# Fitting a nanobody to a sheet of charged and oily residues

A surface made largely of β-strands poses an awkward chemical problem when oily side chains and charges lie side by side. A binder has to cover the former without stripping the latter of water and leaving them unpaired. The target here, sarcosine oxidase subunit gamma from Sphingomonadales, presented such a surface to a series of nanobody variants.

All structures and outcomes below came from computation, and none was checked at the bench. Each design was compared with the parent sequence, meaning the best one up to that point. Residues are numbered sequentially along each chain, not by an antibody scheme.

Target: MPDAPDMPGWCRFDTGLAVAKIHITGGADVPGRLAAALGIDTPAPNRFTGNDDIALAAIAPGEWLLTGSGESVTEAMRRAEGIEDATVLAIDLTHGRTALRLEGPEGRDWLAAFTPLDLRPERLPTGAAVRTRLADIGVFIARTGEAPAFLLIVDQSYASHLRHLLS

Starting nanobody: QVQLQESGGGLVQAGGSLRLSCAASGYTDGTIATAWYRQAPGKEREFVAAIKRDGSTRYADSVKGRFTISRDNAKNTVYLQMNSLKPEDTAVYYCAALEIDVFEDTTYWGQGTQVTVSS

This is the structural model for those sequences.
């Protein structure tokens, strides 16, 4: 998936994004301990936090989605699996995923046409991270900016369908 | 459907060794790891070891250096080599296939195999 195909100016594929899922069972204060191990603030449910290198989304109890550069995600997975008194499994999902970034009101309006999700700022504020549908495709959506801006992640098998929806 | 069958459990003296096998069928593109868990009477099921699709491995602290997980792709079988066994390792050992995805996770379990370590 090339970074700069002939796309609307309000979107781009993020071909450099690494994606991992972190599963934790057992232990006390797992969300806080995970955030501390990664050097970021604890994300509340259906929120993401991060730093310059990584973002961590709390997508379900005991489940987090981790994004960033390949090097940063690999190191974060190592730190997460170092947590004591809990069972941590970090899984690299990068090679089976497609990431799309949307910018501005045009991107929001396009997204609104295909998702049942309410994209108003009071319903999906910056920092929100949810799993939902994009037409008939499962999608992870994070609101990344006030302008607005969004990150979408889908299974790689749907990449061509996503391109059709954009044209 | 993922189907898993464990074998190799039994009675062994402390300090001894056993090798557990997990024969698998029905793996999908979504199967990203095969793992061993164990459950002693009156305790919660706990993680022992996992081998991920990329070949990397993960171990519980209590078994590091004593247990080794490995995979034979030709036989679709995952092994757990257990050395320097202790009475505390006594448990039913379960093989698990982990289907982990952005949207949902599914774990398929075998029926379990008993390991008993006598002192």
């Amino acid at each position: 998936m090339p970074d700069a195909p002939d796309m609307p100016g309000w979107c781009r594929f993020d071909t450099g994004l690494a994606v991992a899922k972190i599963h934790i069972t057992g232990g006390a204060d797992v969300p806080g301990r995970l955030a501390a191990a990664l050097g970021i603030d604890t994300p509340a449910p259906n929120r993401f936090t991060g730093n310059d290198d990584i973002a961590l989304a709390a997508i379900a109890p005991g489940e987090w989605l981790l994004t960033g550069s390949g090097e940063s995600v690999t190191e974060a997975m190592r730190r997460a699996e170092g947590i004591e008194d809990a069972t941590v499994l970090a899984i690299d999902l990068t090679h089976g995923r497609t990431a799309l970034r949307l910018e501005g009101p045009e991107g929001r309006d396009w997204l609104a046409a295909f998702t049942p999700l309410d994209l108003r700022p009071e319903r999906l504020p910056t920092g929100a991270a949810v799993r939902t549908r994009l037409a008939d495709i499962g999608v992870f959506i994070a609101r990344t900016g006030e302008a607005p801006a969004f990150l979408l992640i889908v299974d790689q098998s749907y990449a061509s369908h996503l391109r059709h929806l954009l044209s | 459907q993922v189907q898993l069958q464990e074998s190799g459990g039994g009675l062994v003296q402390a300090g001894g060794s056993l090798r557990l096998s997990c024969a698998a069928s029905g793996y999908t593109d979504g199967t990203i790891a095969t793992a061993w868990y164990r459950q002693a009477p009156g305790k919660e099921r706990e993680f022992v070891a996992a081998i991920k699709r990329d070949g990397s491995t993960r171990y519980a602290d209590s078994v590091k250096g004593r247990f080794t997980i490995s995979r034979d792709n030709a036989k679709n079988t995952v092994y757990l080599q257990m050395n320097s066994l202790k009475p505390e390792d006594t448990a039913v050992y379960y093989c698990a296939a982990l289907e982990i995805d952005v949207f949902e996770d599914t774990t398929y379990w075998g029926q379990g195999t008993q390991v008993t370590v006598s002192s």

## 1. Histidine in place of Lys52, phenylalanine in place of Val102

Predicted binding was far weaker. In the parent sequence, CDR2's Lys52 formed a salt bridge with target Glu81, hydrogen-bonded to the Ala90 backbone and lay against Ile91. CDR3's Val102 nestled among target Leu65, Arg97 and Phe140. The variant could not be placed reliably, and the two effects could not be separated.

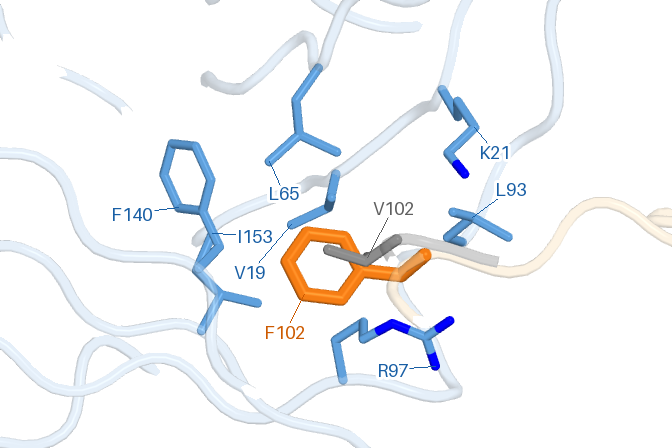
Phenylalanine in place of Val102 near target Leu65, Arg97 and Phe140, with the old side chain gray, the new one orange and target residues blue. In every panel, a dashed line is a polar contact in that particular model; a bond that most other predictions lack is treated as absent in the text.

## 2. Phenylalanine in place of Lys52

This design ranked far lower. No dependable complex emerged, but a phenyl ring can supply neither lysine's salt bridge nor its hydrogen bond, which probably explained the drop.

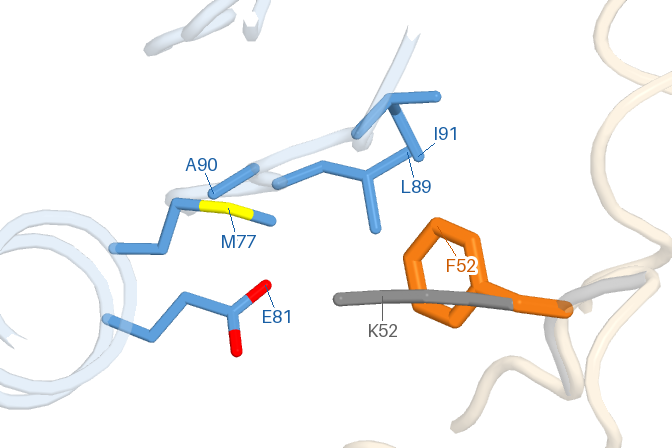
Phenylalanine in place of Lys52, overlaid on the parent's pose near target Glu81, Ala90 and Ile91.

## 3. Tyrosine in place of Val102, aspartate in place of Glu104

The pair was predicted to impair binding. The binder's Glu104 had only grazed target Lys21 and Arg131, whereas Val102 made close contacts. Tyrosine may have been too bulky there, though the variant's position was uncertain and neither substitution was tried alone.

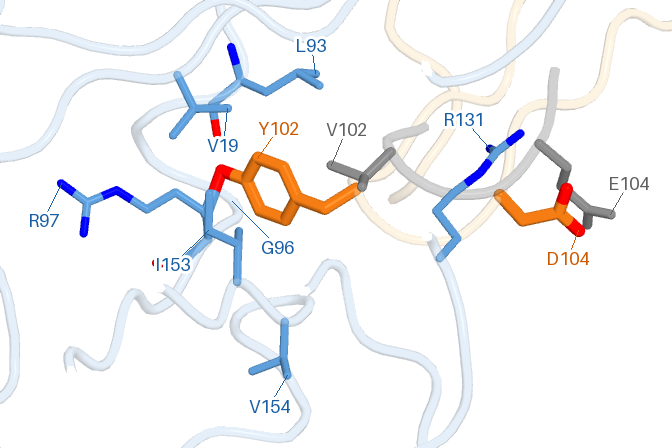
Tyrosine in place of Val102 and aspartate in place of Glu104, near target Arg97, Arg131 and Ile153.

## 4. Lysine in place of Arg58

The variant ranked worse. Arg58, in CDR2, had hydrogen-bonded to the backbone of target Glu81 and Val88. Lysine kept the charge but perhaps could not span both sites as arginine's forked tip did; the modelled complex was too uncertain to tell.

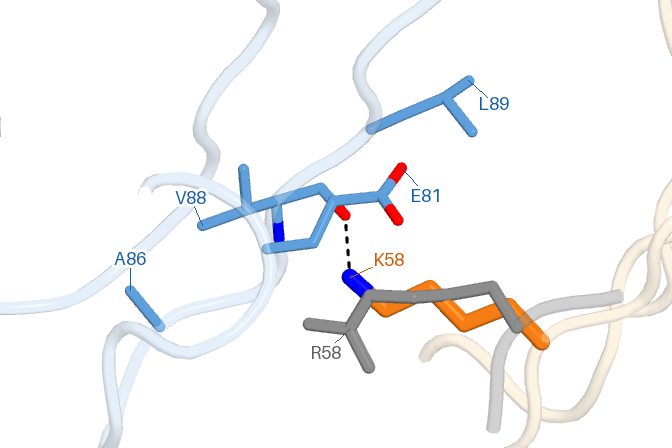
Lysine in place of Arg58, near target Glu81 and Val88.

## 5. Aspartate in place of Ile32

Predicted binding was far stronger, and this design became the parent sequence. Both residues at this CDR1 position rested against target Ile91. Elsewhere, binder Ile100 gained contact with target Leu93, while binder Val102 lost contact with target Arg97. These small shifts did not readily explain so large a gain.

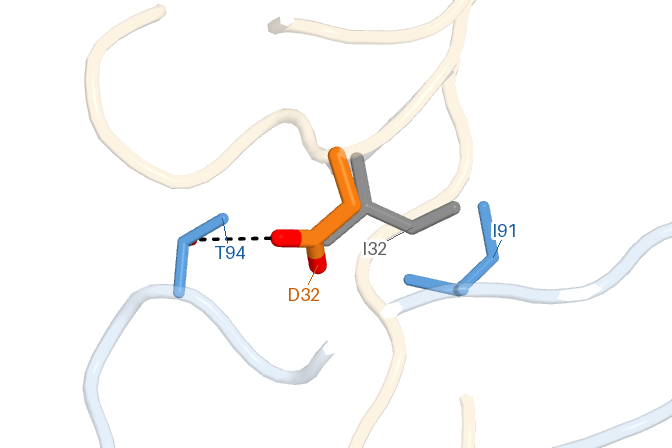
Aspartate in place of Ile32, beside target Ile91 and Thr94.

## 6. Valine in place of Arg58, leucine in place of Val102

Together these ranked higher, and both were carried forward. Val58 only brushed the target, giving up arginine's backbone hydrogen bonds and the salt bridge it made to Glu81 in this parent.

The binder's Leu102 kept valine's contacts with target Leu65 and Ile153, reached Phe140 and made a backbone hydrogen bond to Arg131. Binder Asp101 also gained a salt bridge with target Arg97. Fuller packing in CDR3 may have outweighed the losses in CDR2.

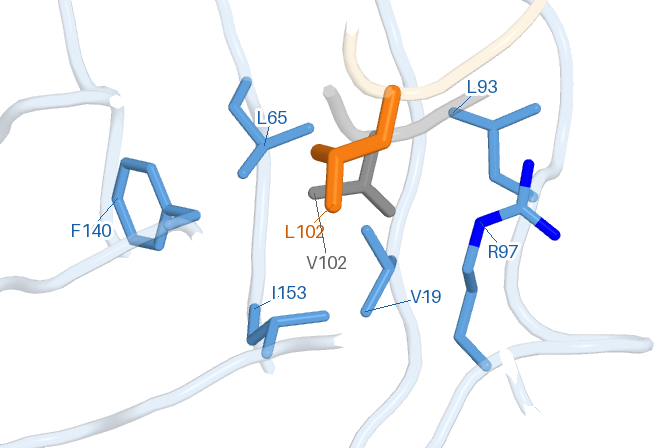
Leucine in place of Val102, among target Leu65, Phe140 and Ile153.

## 7. Tyrosine in place of Asp101, isoleucine in place of Leu102

These substitutions were predicted to improve binding, and both entered the parent sequence. Asp101 had paired with target Arg97 but also sat near the negative Asp155. Tyrosine gave up that salt bridge, removed the likely repulsion and lay against Asp155, keeping a backbone hydrogen bond to target Lys21.

Ile102 contacted target Leu93, Arg97, Ile153, Val154 and Asp155, and the backbones of binder Ile102 and Phe103 both hydrogen-bonded to Asp155. The pair thus seemed to turn an unfavorable neighbor into a partner.

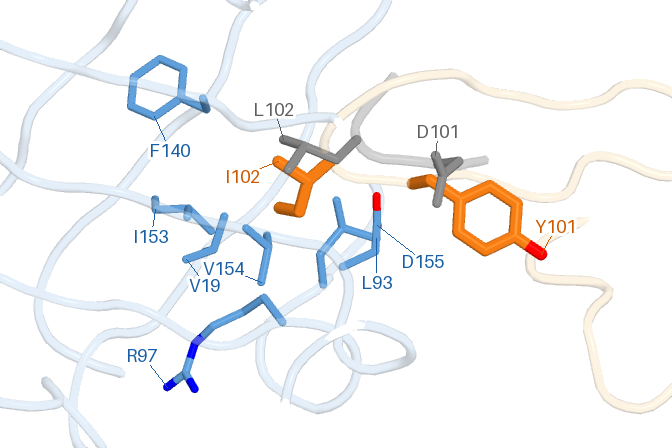
Isoleucine in place of Leu102 and tyrosine in place of Asp101, near target Arg97, Ile153 and Asp155.

## 8. Glutamate in place of Asp105

The design ranked lower. Either acid at this CDR3 position formed a salt bridge with target Lys21 and a hydrogen bond with His23, close to the like-charged Glu63. The contacts therefore left the result unexplained, although a longer side chain can cost more to hold still.

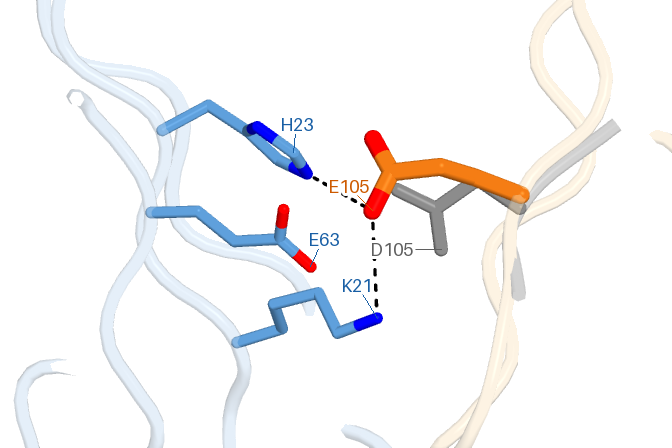
Glutamate in place of Asp105, near target Lys21, His23 and Glu63.

## 9. Histidine in place of Ile102

Binding was predicted to be much weaker. Histidine hydrogen-bonded to target Asp155, but its packing shrank to Ile153, and binder Phe103 lost its backbone bond to Asp155. A flat, polar ring apparently fitted poorly where a branched hydrocarbon had sat.

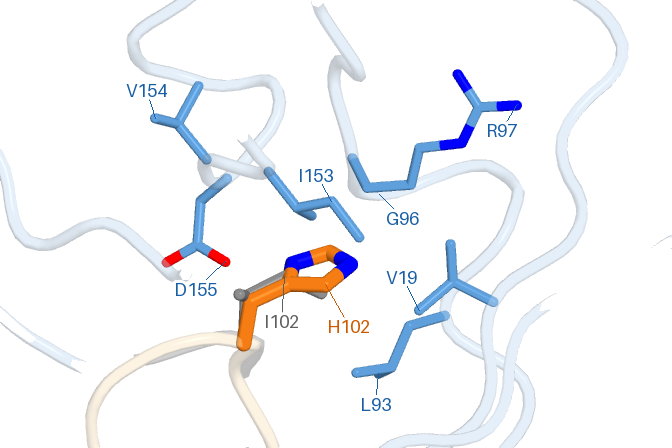
Histidine in place of Ile102, near target Leu93, Ile153 and Asp155.

## 10. Glycine in place of Lys52, lysine in place of Asp105

This combination ranked far worse and yielded no trustworthy complex. Glycine removed the side chain that paired with target Glu81, while the new lysine put a positive charge where an acid had paired with target Lys21. Either change could have been costly.

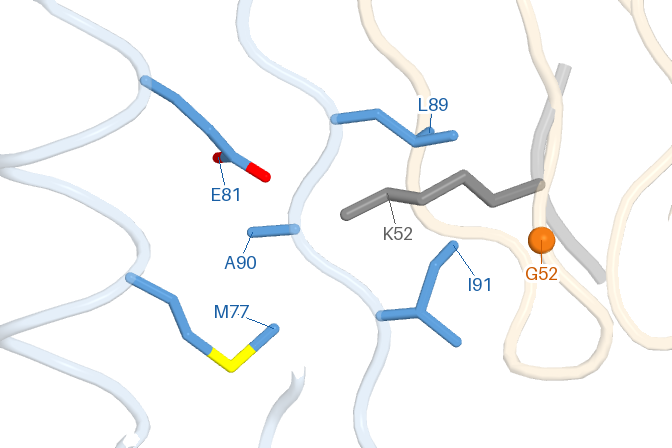
Glycine in place of Lys52, near target Glu81, Leu89 and Ile91.

## 11. Glutamate in place of Ile100, tryptophan in place of Phe103

Predicted binding weakened. Ile100 had touched target Lys21, Ile91 and Leu93; glutamate kept only Ile91 of these and added a hydrogen bond to His23. Tryptophan preserved phenylalanine's backbone bonds but traded target Val139 for Arg133. Binder Lys52 also lost contact with target Leu89. Reduced hydrophobic coverage was a plausible cause, though neither substitution was isolated.

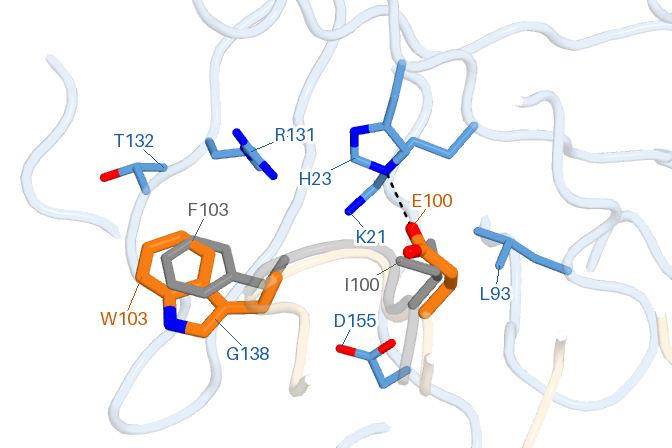
Tryptophan in place of Phe103 and glutamate in place of Ile100, near target His23, Leu93 and Arg131.

## 12. Asparagine in place of Leu98, phenylalanine in place of Ile102

The variant fell far lower in the ranking. Leu98 had made only glancing contact with target Leu89, so suspicion rested more on the ring at binder position 102. Without a reliable structure, however, a change in loop shape from asparagine could not be excluded.

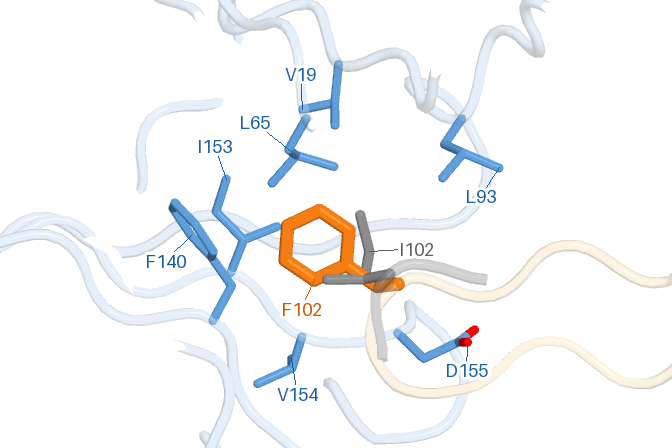
Phenylalanine in place of Ile102, near target Leu65, Phe140 and Ile153.

## 13. Tryptophan in place of Val58, glutamate in place of Ile100

The two were predicted to impair binding severely. Tryptophan, like valine, hardly met the target. Glu100 formed a salt bridge with target Lys21 and a hydrogen bond with His23, but lost Leu93. Binder Ile102 lost target Leu93 and Val154, and framework Asp61 lost its hydrogen bond to the target's Asp85 backbone. The new polar contacts apparently could not offset these losses.

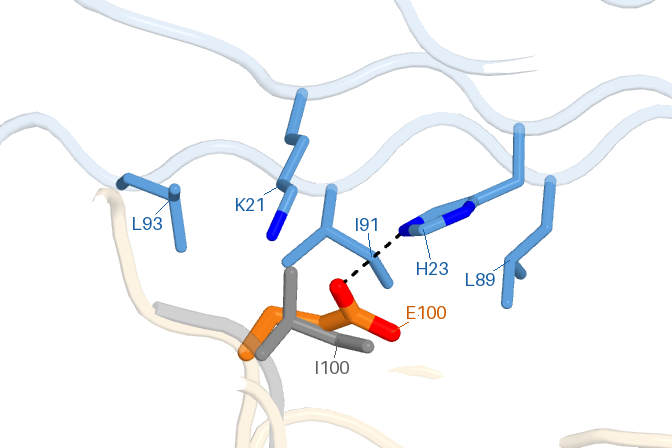
Glutamate in place of Ile100, near target Lys21, His23 and Leu93.

## 14. Methionine in place of Ala50, phenylalanine in place of Lys52

This design ranked much worse. Methionine reached target Leu89, where alanine had made no steady contact. Phenylalanine preserved lysine's packing against target Leu89 and Ile91 but lost the bonds to Glu81 and Ala90, and binder Asp61 again lost its hydrogen bond. As in design 2, lysine's charged tip seemed to matter.

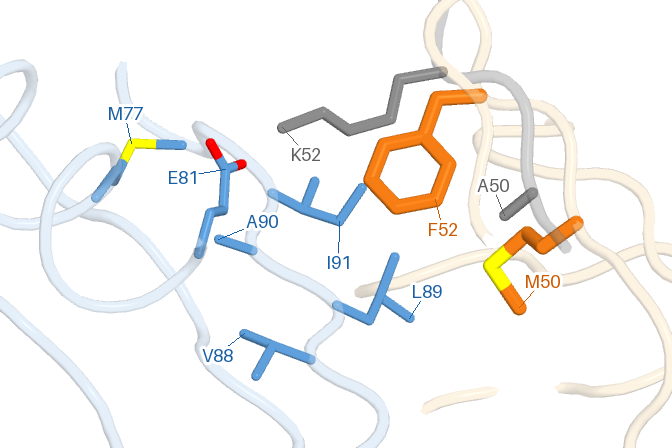
Phenylalanine in place of Lys52 and methionine in place of Ala50, near target Glu81, Leu89 and Ile91.

## 15. Phenylalanine in place of Asp32, lysine in place of Ile102

Predicted binding was far weaker, with no well-defined complex. The design removed the aspartate favored in design 5 and put a positive charge at a position facing oily residues and target Arg97. Both changes may have contributed.

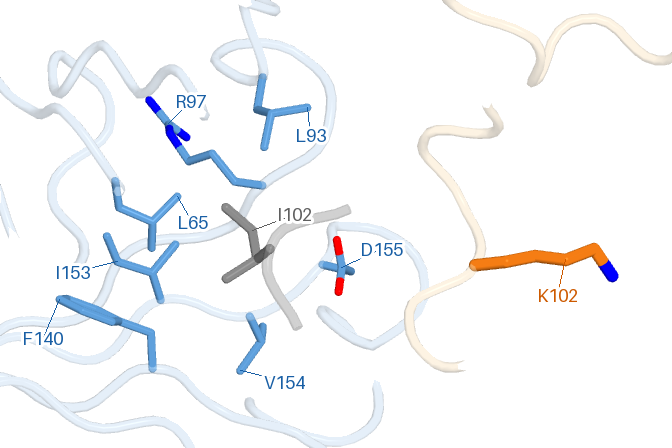
Lysine in place of Ile102, overlaid on the parent's pose near target Leu93, Arg97 and Ile153.

## 16. Leucine in place of both Val58 and Ile102

The result ranked lower. Leu58 gained contact with target Glu81. Leu102 turned toward target Leu65 and Phe140, its backbone bonding to Lys21 and Arg131 instead of Asp155. Binder Tyr101 and Phe103 also lost their contacts with Asp155, suggesting that isoleucine's shape had helped seat the loop.

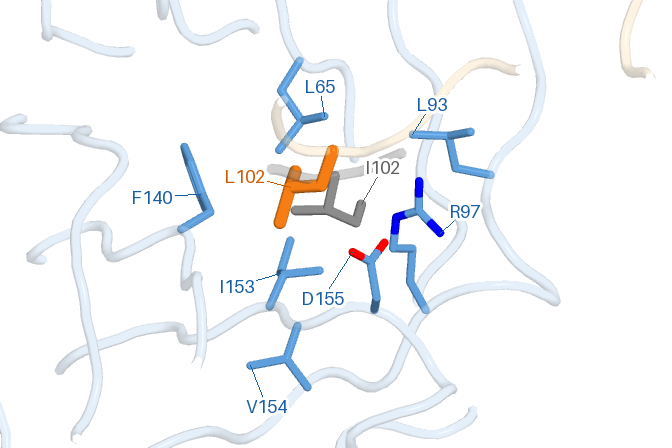
Leucine in place of Ile102, near target Leu65, Phe140 and Asp155.

## The top-ranked sequence

Design 7 was the best overall and ranked far higher than the start. It carried aspartate in place of Ile32, valine in place of Arg58, tyrosine in place of Asp101 and isoleucine in place of Val102, and its interface was modelled with confidence.

Final nanobody: QVQLQESGGGLVQAGGSLRLSCAASGYTDGTDATAWYRQAPGKEREFVAAIKRDGSTVYADSVKGRFTISRDNAKNTVYLQMNSLKPEDTAVYYCAALEIYIFEDTTYWGQGTQVTVSS

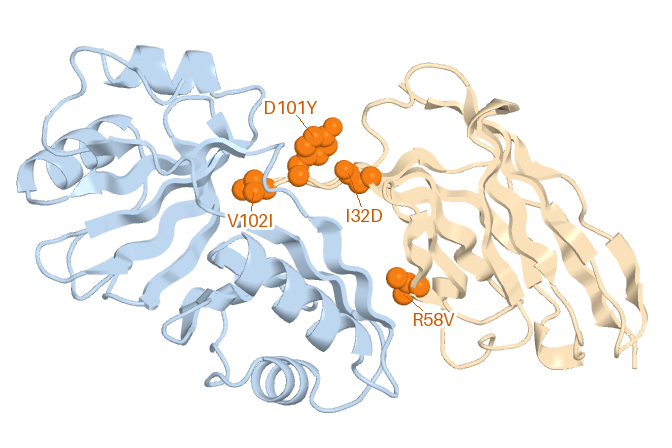
The final complex, with the target pale blue, the binder pale orange and side chains that differ from the start as orange spheres.

## What this target wants from a binder

The predictions favored a hydrophobic CDR3 stretch with its backbone free to form hydrogen bonds. Binder Ile100 covered target Ile91 and Leu93, while Tyr101, Ile102 and Phe103 gathered around target Asp155. Position 102 did best with a branched aliphatic side chain, and every design with a ring or charge there ranked lower.

Around that core, the models favored lysine at binder position 52, facing target Glu81, and aspartate at 105, facing target Lys21 and His23. Aspartate at 32 was strongly preferred to isoleucine for unclear reasons, and a small valine sufficed at 58.

The predictions argued against replacing Lys52, lengthening Asp105 or, on the evidence of paired substitutions, putting an acid at position 100. A new hydrogen bond or salt bridge was not enough when nearby packing was lost.